# Designing a minibinder against replication restart protein PriB

Target, PriB: MNTLELSARVLECGAMRHTPAGLPALELLLVHESEVVEAGHPRRVELTISAVALGDLALLLADTPLGTEMQVQGFLAPARKDSVKVKLHLQQARRIAGSMGRDPLVG

Starting binder, 85 residues: DFYGLAGKEFKNQAEARAALDILERAVDSLRKISESDREWLYLDLDVMKGRVPLLPSGGVSLDRLNNMIRKTYEAVRAYIEAENQ

Co-folded model of the target and the binder:
Amino acid sequence: MNTLELSARVLECGAMRHTPAGLPALELLLVHESEVVEAGHPRRVELTISAVALGDLALLLADTPLGTEMQVQGFLAPARKDSVKVKLHLQQARRIAGSMGRDPLVG
Amino acid sequence: DFYGLAGKEFKNQAEARAALDILERAVDSLRKISESDREWLYLDLDVMKGRVPLLPSGGVSLDRLNNMIRKTYEAVRAYIEAENQ
């Protein structure tokens, strides 16, 4: 099982590109903030993670305004071969109502 | 045979899977391709093989699969030809 669910804000949204097979691809940088309990103690968690969306999901997320809050689901894979750094491959993304990203920044 | 994929249209997922195995071996064999370009080709293959689902549909229709295979074949062929120059 390799499944991650995360609430996050869009920190960066890359330009739409296409893979060699012609699959739309979009790279994003996401930031997550929460409080969790670890070993009986509350802890704040701040996490920045690189993400990628493919196909129709990339098209749906294109031009997402910065600061948009989302609930995302996907899986983790290495950012590069043999890298300990990971990238979140998005499989679902849903805007959270009332997020700052509702206003268009460009026309 | 890699070059036998040219212009081929697959009637079902099983025929397409055999073609995807041929394409993957060809990508493995490329020697002058950048790590980044190779990883994008592998990601395409993972999508086509169903290892990476696409949303919102969750899958790849046969028509889309045929189109993706054709484009992947052309890209890999271009890399092979560039390596031979």

The site on PriB combines strand residues, including T19, L23, V52, L54, K87 and H89, with loop residues P20, A21 and A79 to K81. The binder approaches mainly through helix 2, with help from helix 3.

Every structure and binding verdict here comes from computation, not experiment. Each step makes one mutation in the parent, the best design so far, beginning with the starting binder.

## 1. L41G

Binder L41, in helix 2, rests against target P20. Glycine here is predicted to destabilize the complex greatly, and no reliable binding pose emerges. Removing the side chain probably strips a nonpolar contact from the proline ring, and may also loosen the helix. The parent keeps L41.

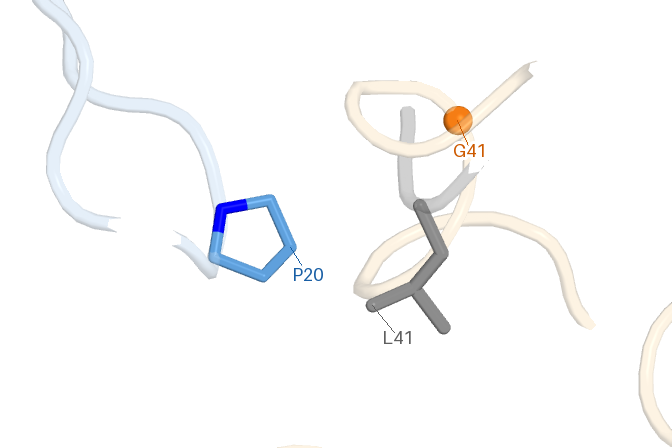
L41G beside target P20, with the variant overlaid on the parent's pose, the old side chain gray, the new one orange and target residues blue. Dashes in these pictures mark polar contacts in a single prediction; some don't hold up in repeat predictions, and the text doesn't count them.

## 2. S34A

Binder S34 lies in a loop and has no lasting contact with PriB. The alanine variant scores about level with the parent. A34 also stays clear of the target, so the hydroxyl seems to matter little. The mutation is not kept.

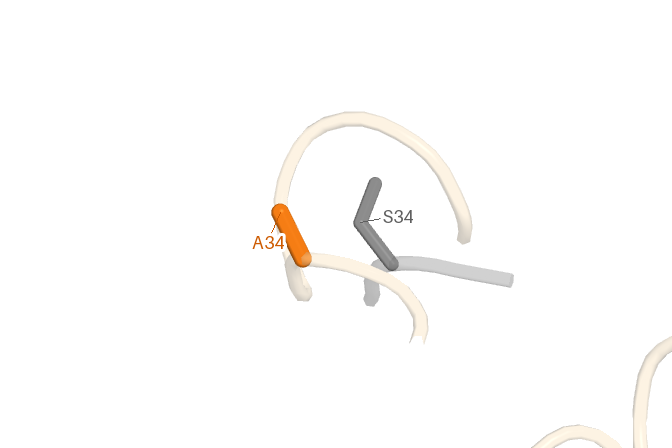
S34A, with no target residue near enough to draw.

## 3. L43F

In helix 2, binder L43 lies against target L54 and H89. Phenylalanine is far inferior by the score. The binder can no longer be placed with confidence, which suggests that a large, rigid ring does not fit where leucine does. L43 stays.

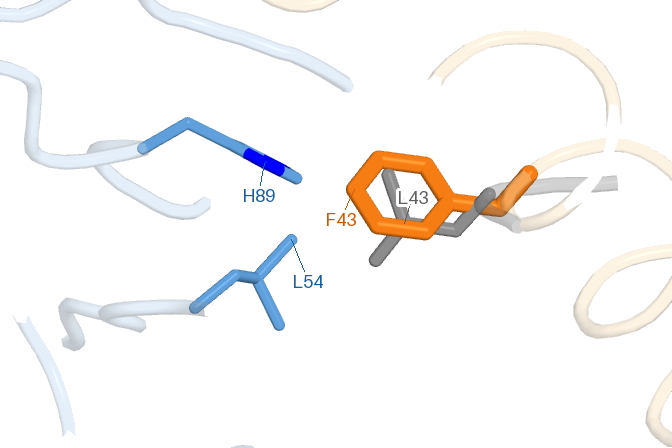
L43F with target L54 and H89.

## 4. L54I

The binder's own L54, late in helix 2, meets target L23 and L54. Isoleucine leaves predicted stability essentially unchanged. It only grazes target L23, L54 and G55, so close packing here appears dispensable. The parent stands.

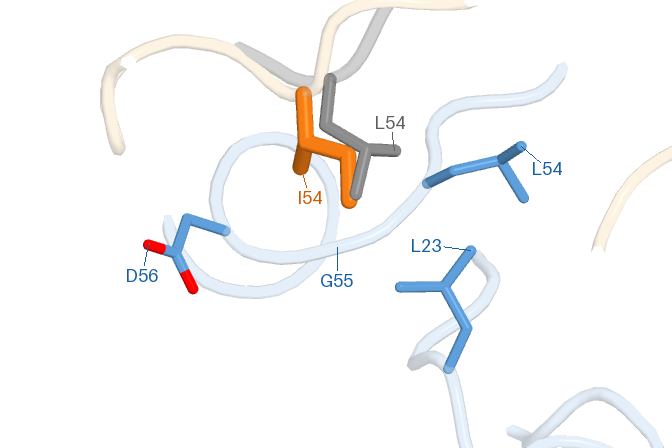
Binder L54I with target L23, L54, G55 and D56.

## 5. L54Y

Tyrosine now replaces the same binder leucine, which touches target L23 and L54. The score again holds about steady. The ring contacts target L54 but not L23, and binder P56 loses its contact with target D56. This position probably lies at a forgiving edge of the interface. Leucine is retained.

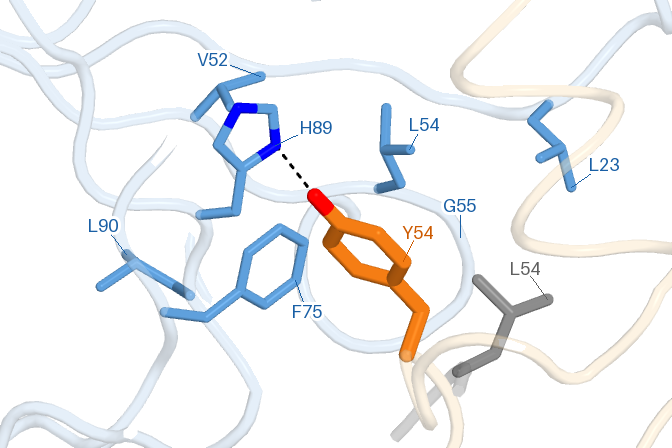
Binder L54Y among target residues including L23, V52, L54, F75 and H89.

## 6. L43G

This mutation removes the side chain of binder L43, which sits against target L54 and H89. A large destabilization is predicted, and the model finds no convincing pose. Together with step 3, this suggests a pocket that needs filling but has limited room, although glycine may also weaken the helix. The parent is unchanged.

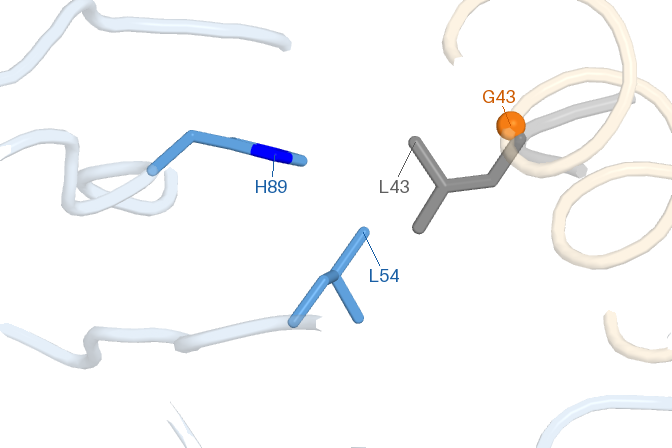
L43G with target L54 and H89.

## 7. E35D

Binder E35, in helix 2, only brushes target R80 and K81. Shortening it to aspartate is neutral by the score. D35 lies against target R80, and preserving the negative charge may explain why little changes. E35 remains.

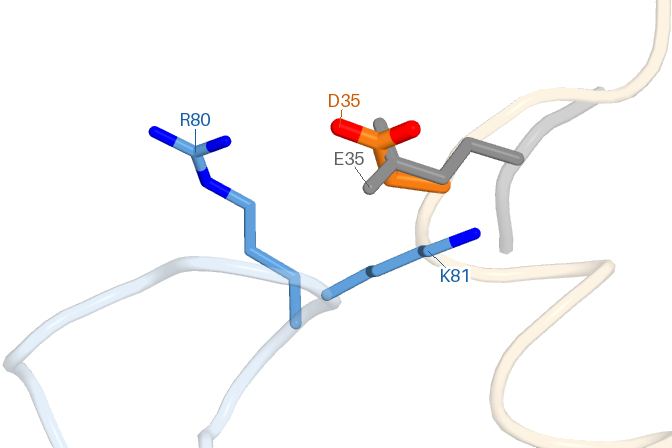
E35D with target R80 and K81.

## 8. Y42E

Binder Y42, also in helix 2, makes no consistent contact with the target. Glutamate is predicted to stabilize the complex substantially. E42 hydrogen-bonds to the backbone of target K81, and binder E39 gains a contact with target A79, while binder P56 leaves target D56. A carboxylate can accept a hydrogen bond from a backbone NH, and its charge likely suits a loop bearing both arginine and lysine. This variant becomes the parent.

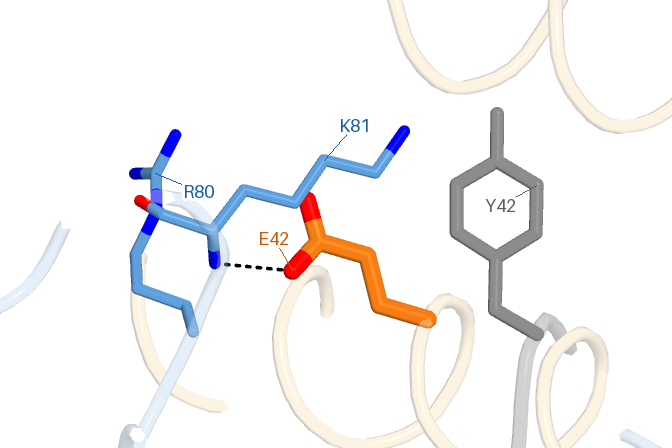
Y42E with target R80 and K81.

## 9. L41E

Glutamate next replaces binder L41, the leucine resting on target P20. The variant is far inferior by the score, with no dependable pose. Glutamate keeps some bulk but brings a charge that the proline ring cannot complement. With step 1, this points to a need for a nonpolar side chain, and L41 is kept.

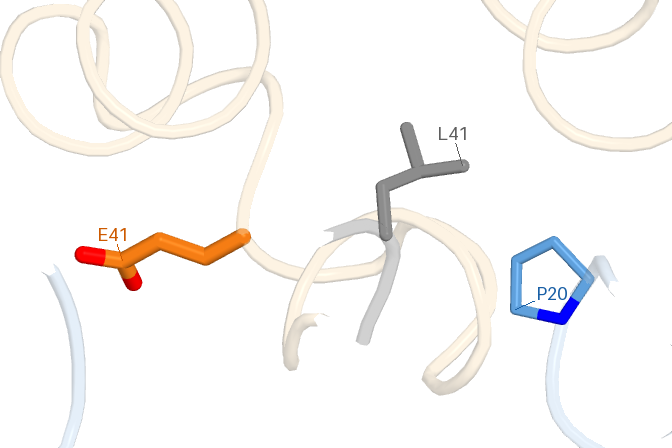
L41E beside target P20, with the variant overlaid on the parent's pose.

## 10. T72F

Binder T72, in helix 3, makes only glancing contact with target P20 and A21. Phenylalanine proves superior by the score. Its ring settles against target A21, probably covering nonpolar surface that the short threonine could hardly reach. The new parent carries Y42E and T72F.

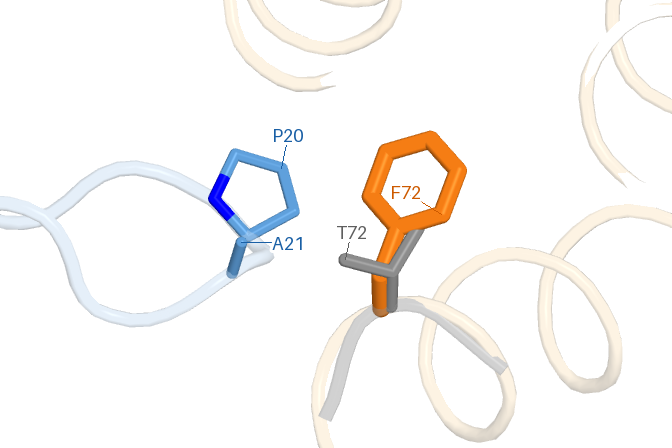
T72F with target P20 and A21.

## 11. D44S

Binder D44, in helix 2, contacts target T19 and A21, hydrogen-bonding to T19 and to the backbone of A21. Serine is predicted to destabilize the complex sharply. S44 keeps the bond to T19 but loses A21. Elsewhere, binder F72 gains contact with target P20, and binder E35 loses a salt bridge to target R80. A lone hydroxyl probably cannot span the turn as the branched carboxylate does. D44 stays.

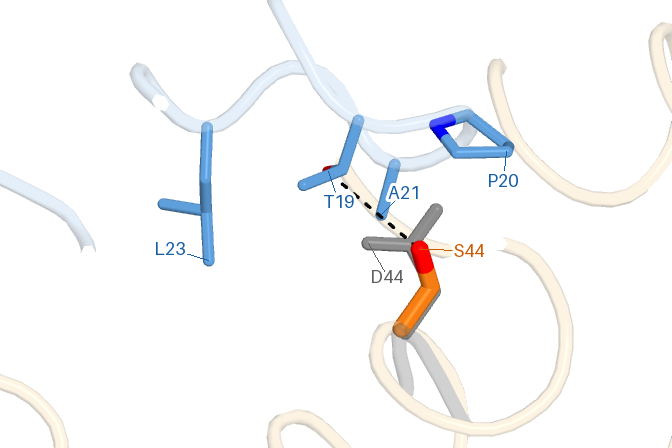
D44S with target T19, P20, A21 and L23.

## 12. R64E

Binder R64, in helix 3, lightly touches target L23. Reversing its charge is predicted to stabilize the complex, yet E64 has no persistent target contact. The gains appear elsewhere: binder E42 forms a salt bridge with target R80, binder L43 meets target H89, and binder F72 reaches target P20. Binder L54, meanwhile, leaves target L23. A more negative binder may suit this basic site, but local contacts do not explain the result. R64E joins the parent.

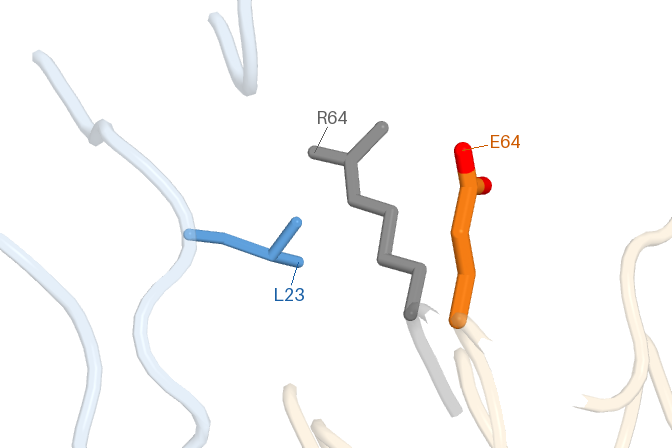
R64E with target L23.

## 13. E24D

From helix 1, binder E24 forms a salt bridge with target K81. Aspartate makes no appreciable difference to the score. The bridge survives, presumably because the flexible lysine can reach either acid. The parent keeps E24.

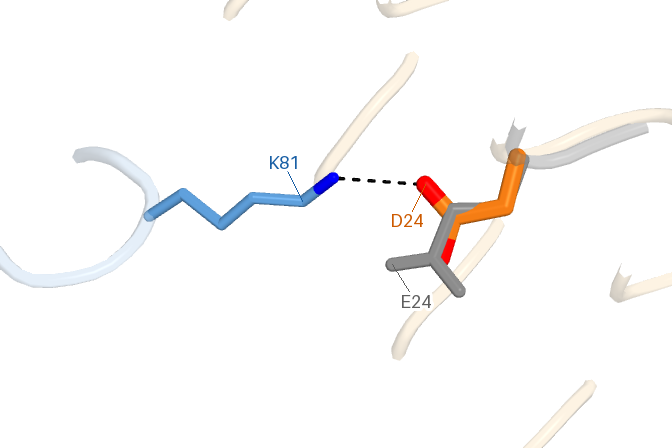
E24D with target K81.

## 14. E42R

Binder E42 now lies against target R80, forms a salt bridge with it and hydrogen-bonds to the backbone of target K81. Arginine is inferior by the score. R42 loses those interactions and puts a positive charge near target K81. Binder R38 also moves off target R80, and binder E39 loses a salt bridge with target K87. As in step 8, the loop appears to favor an acidic partner, so E42 is retained.

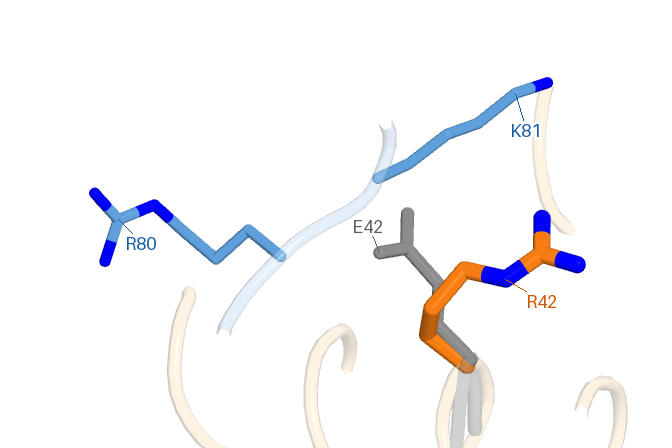
E42R with target R80 and K81.

## 15. A75L

Binder A75, in helix 3, sits against target P20. With leucine, predicted stability falls steeply and the binding pose becomes uncertain. Alanine already reaches the proline, so a longer side chain likely crowds it. A75 remains.

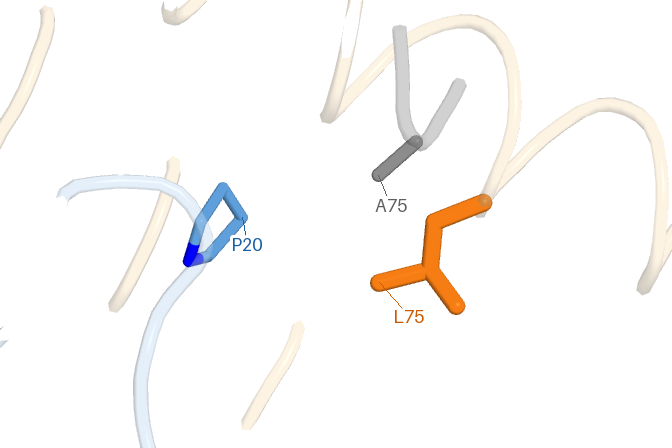
A75L with target P20.

## 16. F72N

Binder F72 covers target P20 and A21 in the current parent. The asparagine variant is far inferior by the score. N72 touches P20 but not A21. Binder E35 loses its salt bridge to target R80, binder E42 no longer lies against R80, and binder W40 leaves target V52. Binder E39 also comes near the like charge of target E27. A smaller, polar amide probably covers the turn poorly, letting the interface shift. F72 stays.

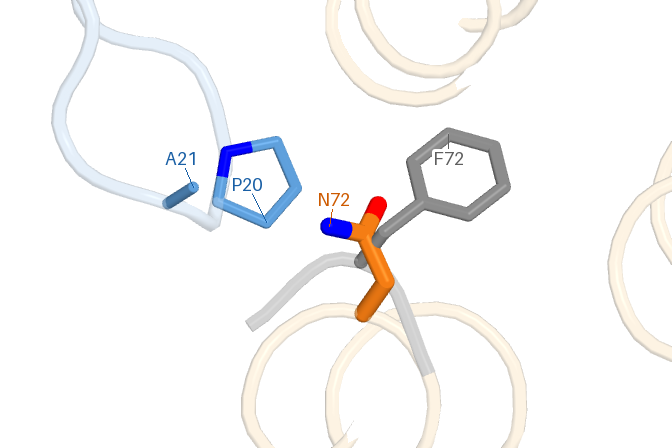
F72N with target P20 and A21.

## The resulting design

The best design carries Y42E, T72F and R64E. It is far superior to the starting binder by the score, and its interface is predicted with confidence.

Final binder: DFYGLAGKEFKNQAEARAALDILERAVDSLRKISESDREWLELDLDVMKGRVPLLPSGGVSLDELNNMIRKFYEAVRAYIEAENQ

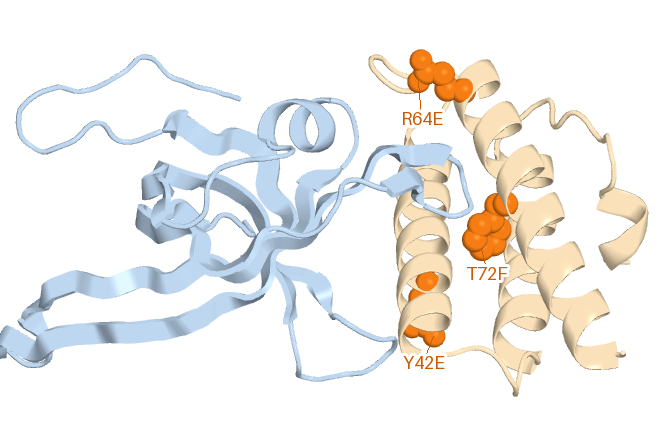
The final complex, with PriB pale blue, the binder pale orange and the mutated side chains as orange spheres.

## What PriB wants from a binder

The predictions favor a close, largely nonpolar fit around target P20 and A21: leucine at binder position 41, a large hydrophobic ring at 72 and a small alanine at 75. Binder D44 adds hydrogen bonds to target T19 and the A21 backbone. Against target V52, L54 and H89, binder position 43 favors the intermediate size of leucine. Binder W40 spans target residues including R17, T19, P20 and V52, but its importance is untested.

The basic patch of target R80, K81 and K87 favors acids, most clearly glutamate at binder position 42, with E24, D28, E35 and E39 also forming modelled salt bridges. Glutamate is preferred to arginine at binder position 64, for less certain reasons. Binder positions 24, 34, 35 and 54 tolerate the substitutions tried.

In the binder, the predictions argue against glycine at 41 or 43, glutamate at 41, arginine at 42, extra bulk at 43 or 75, serine at 44 and a small polar residue at 72.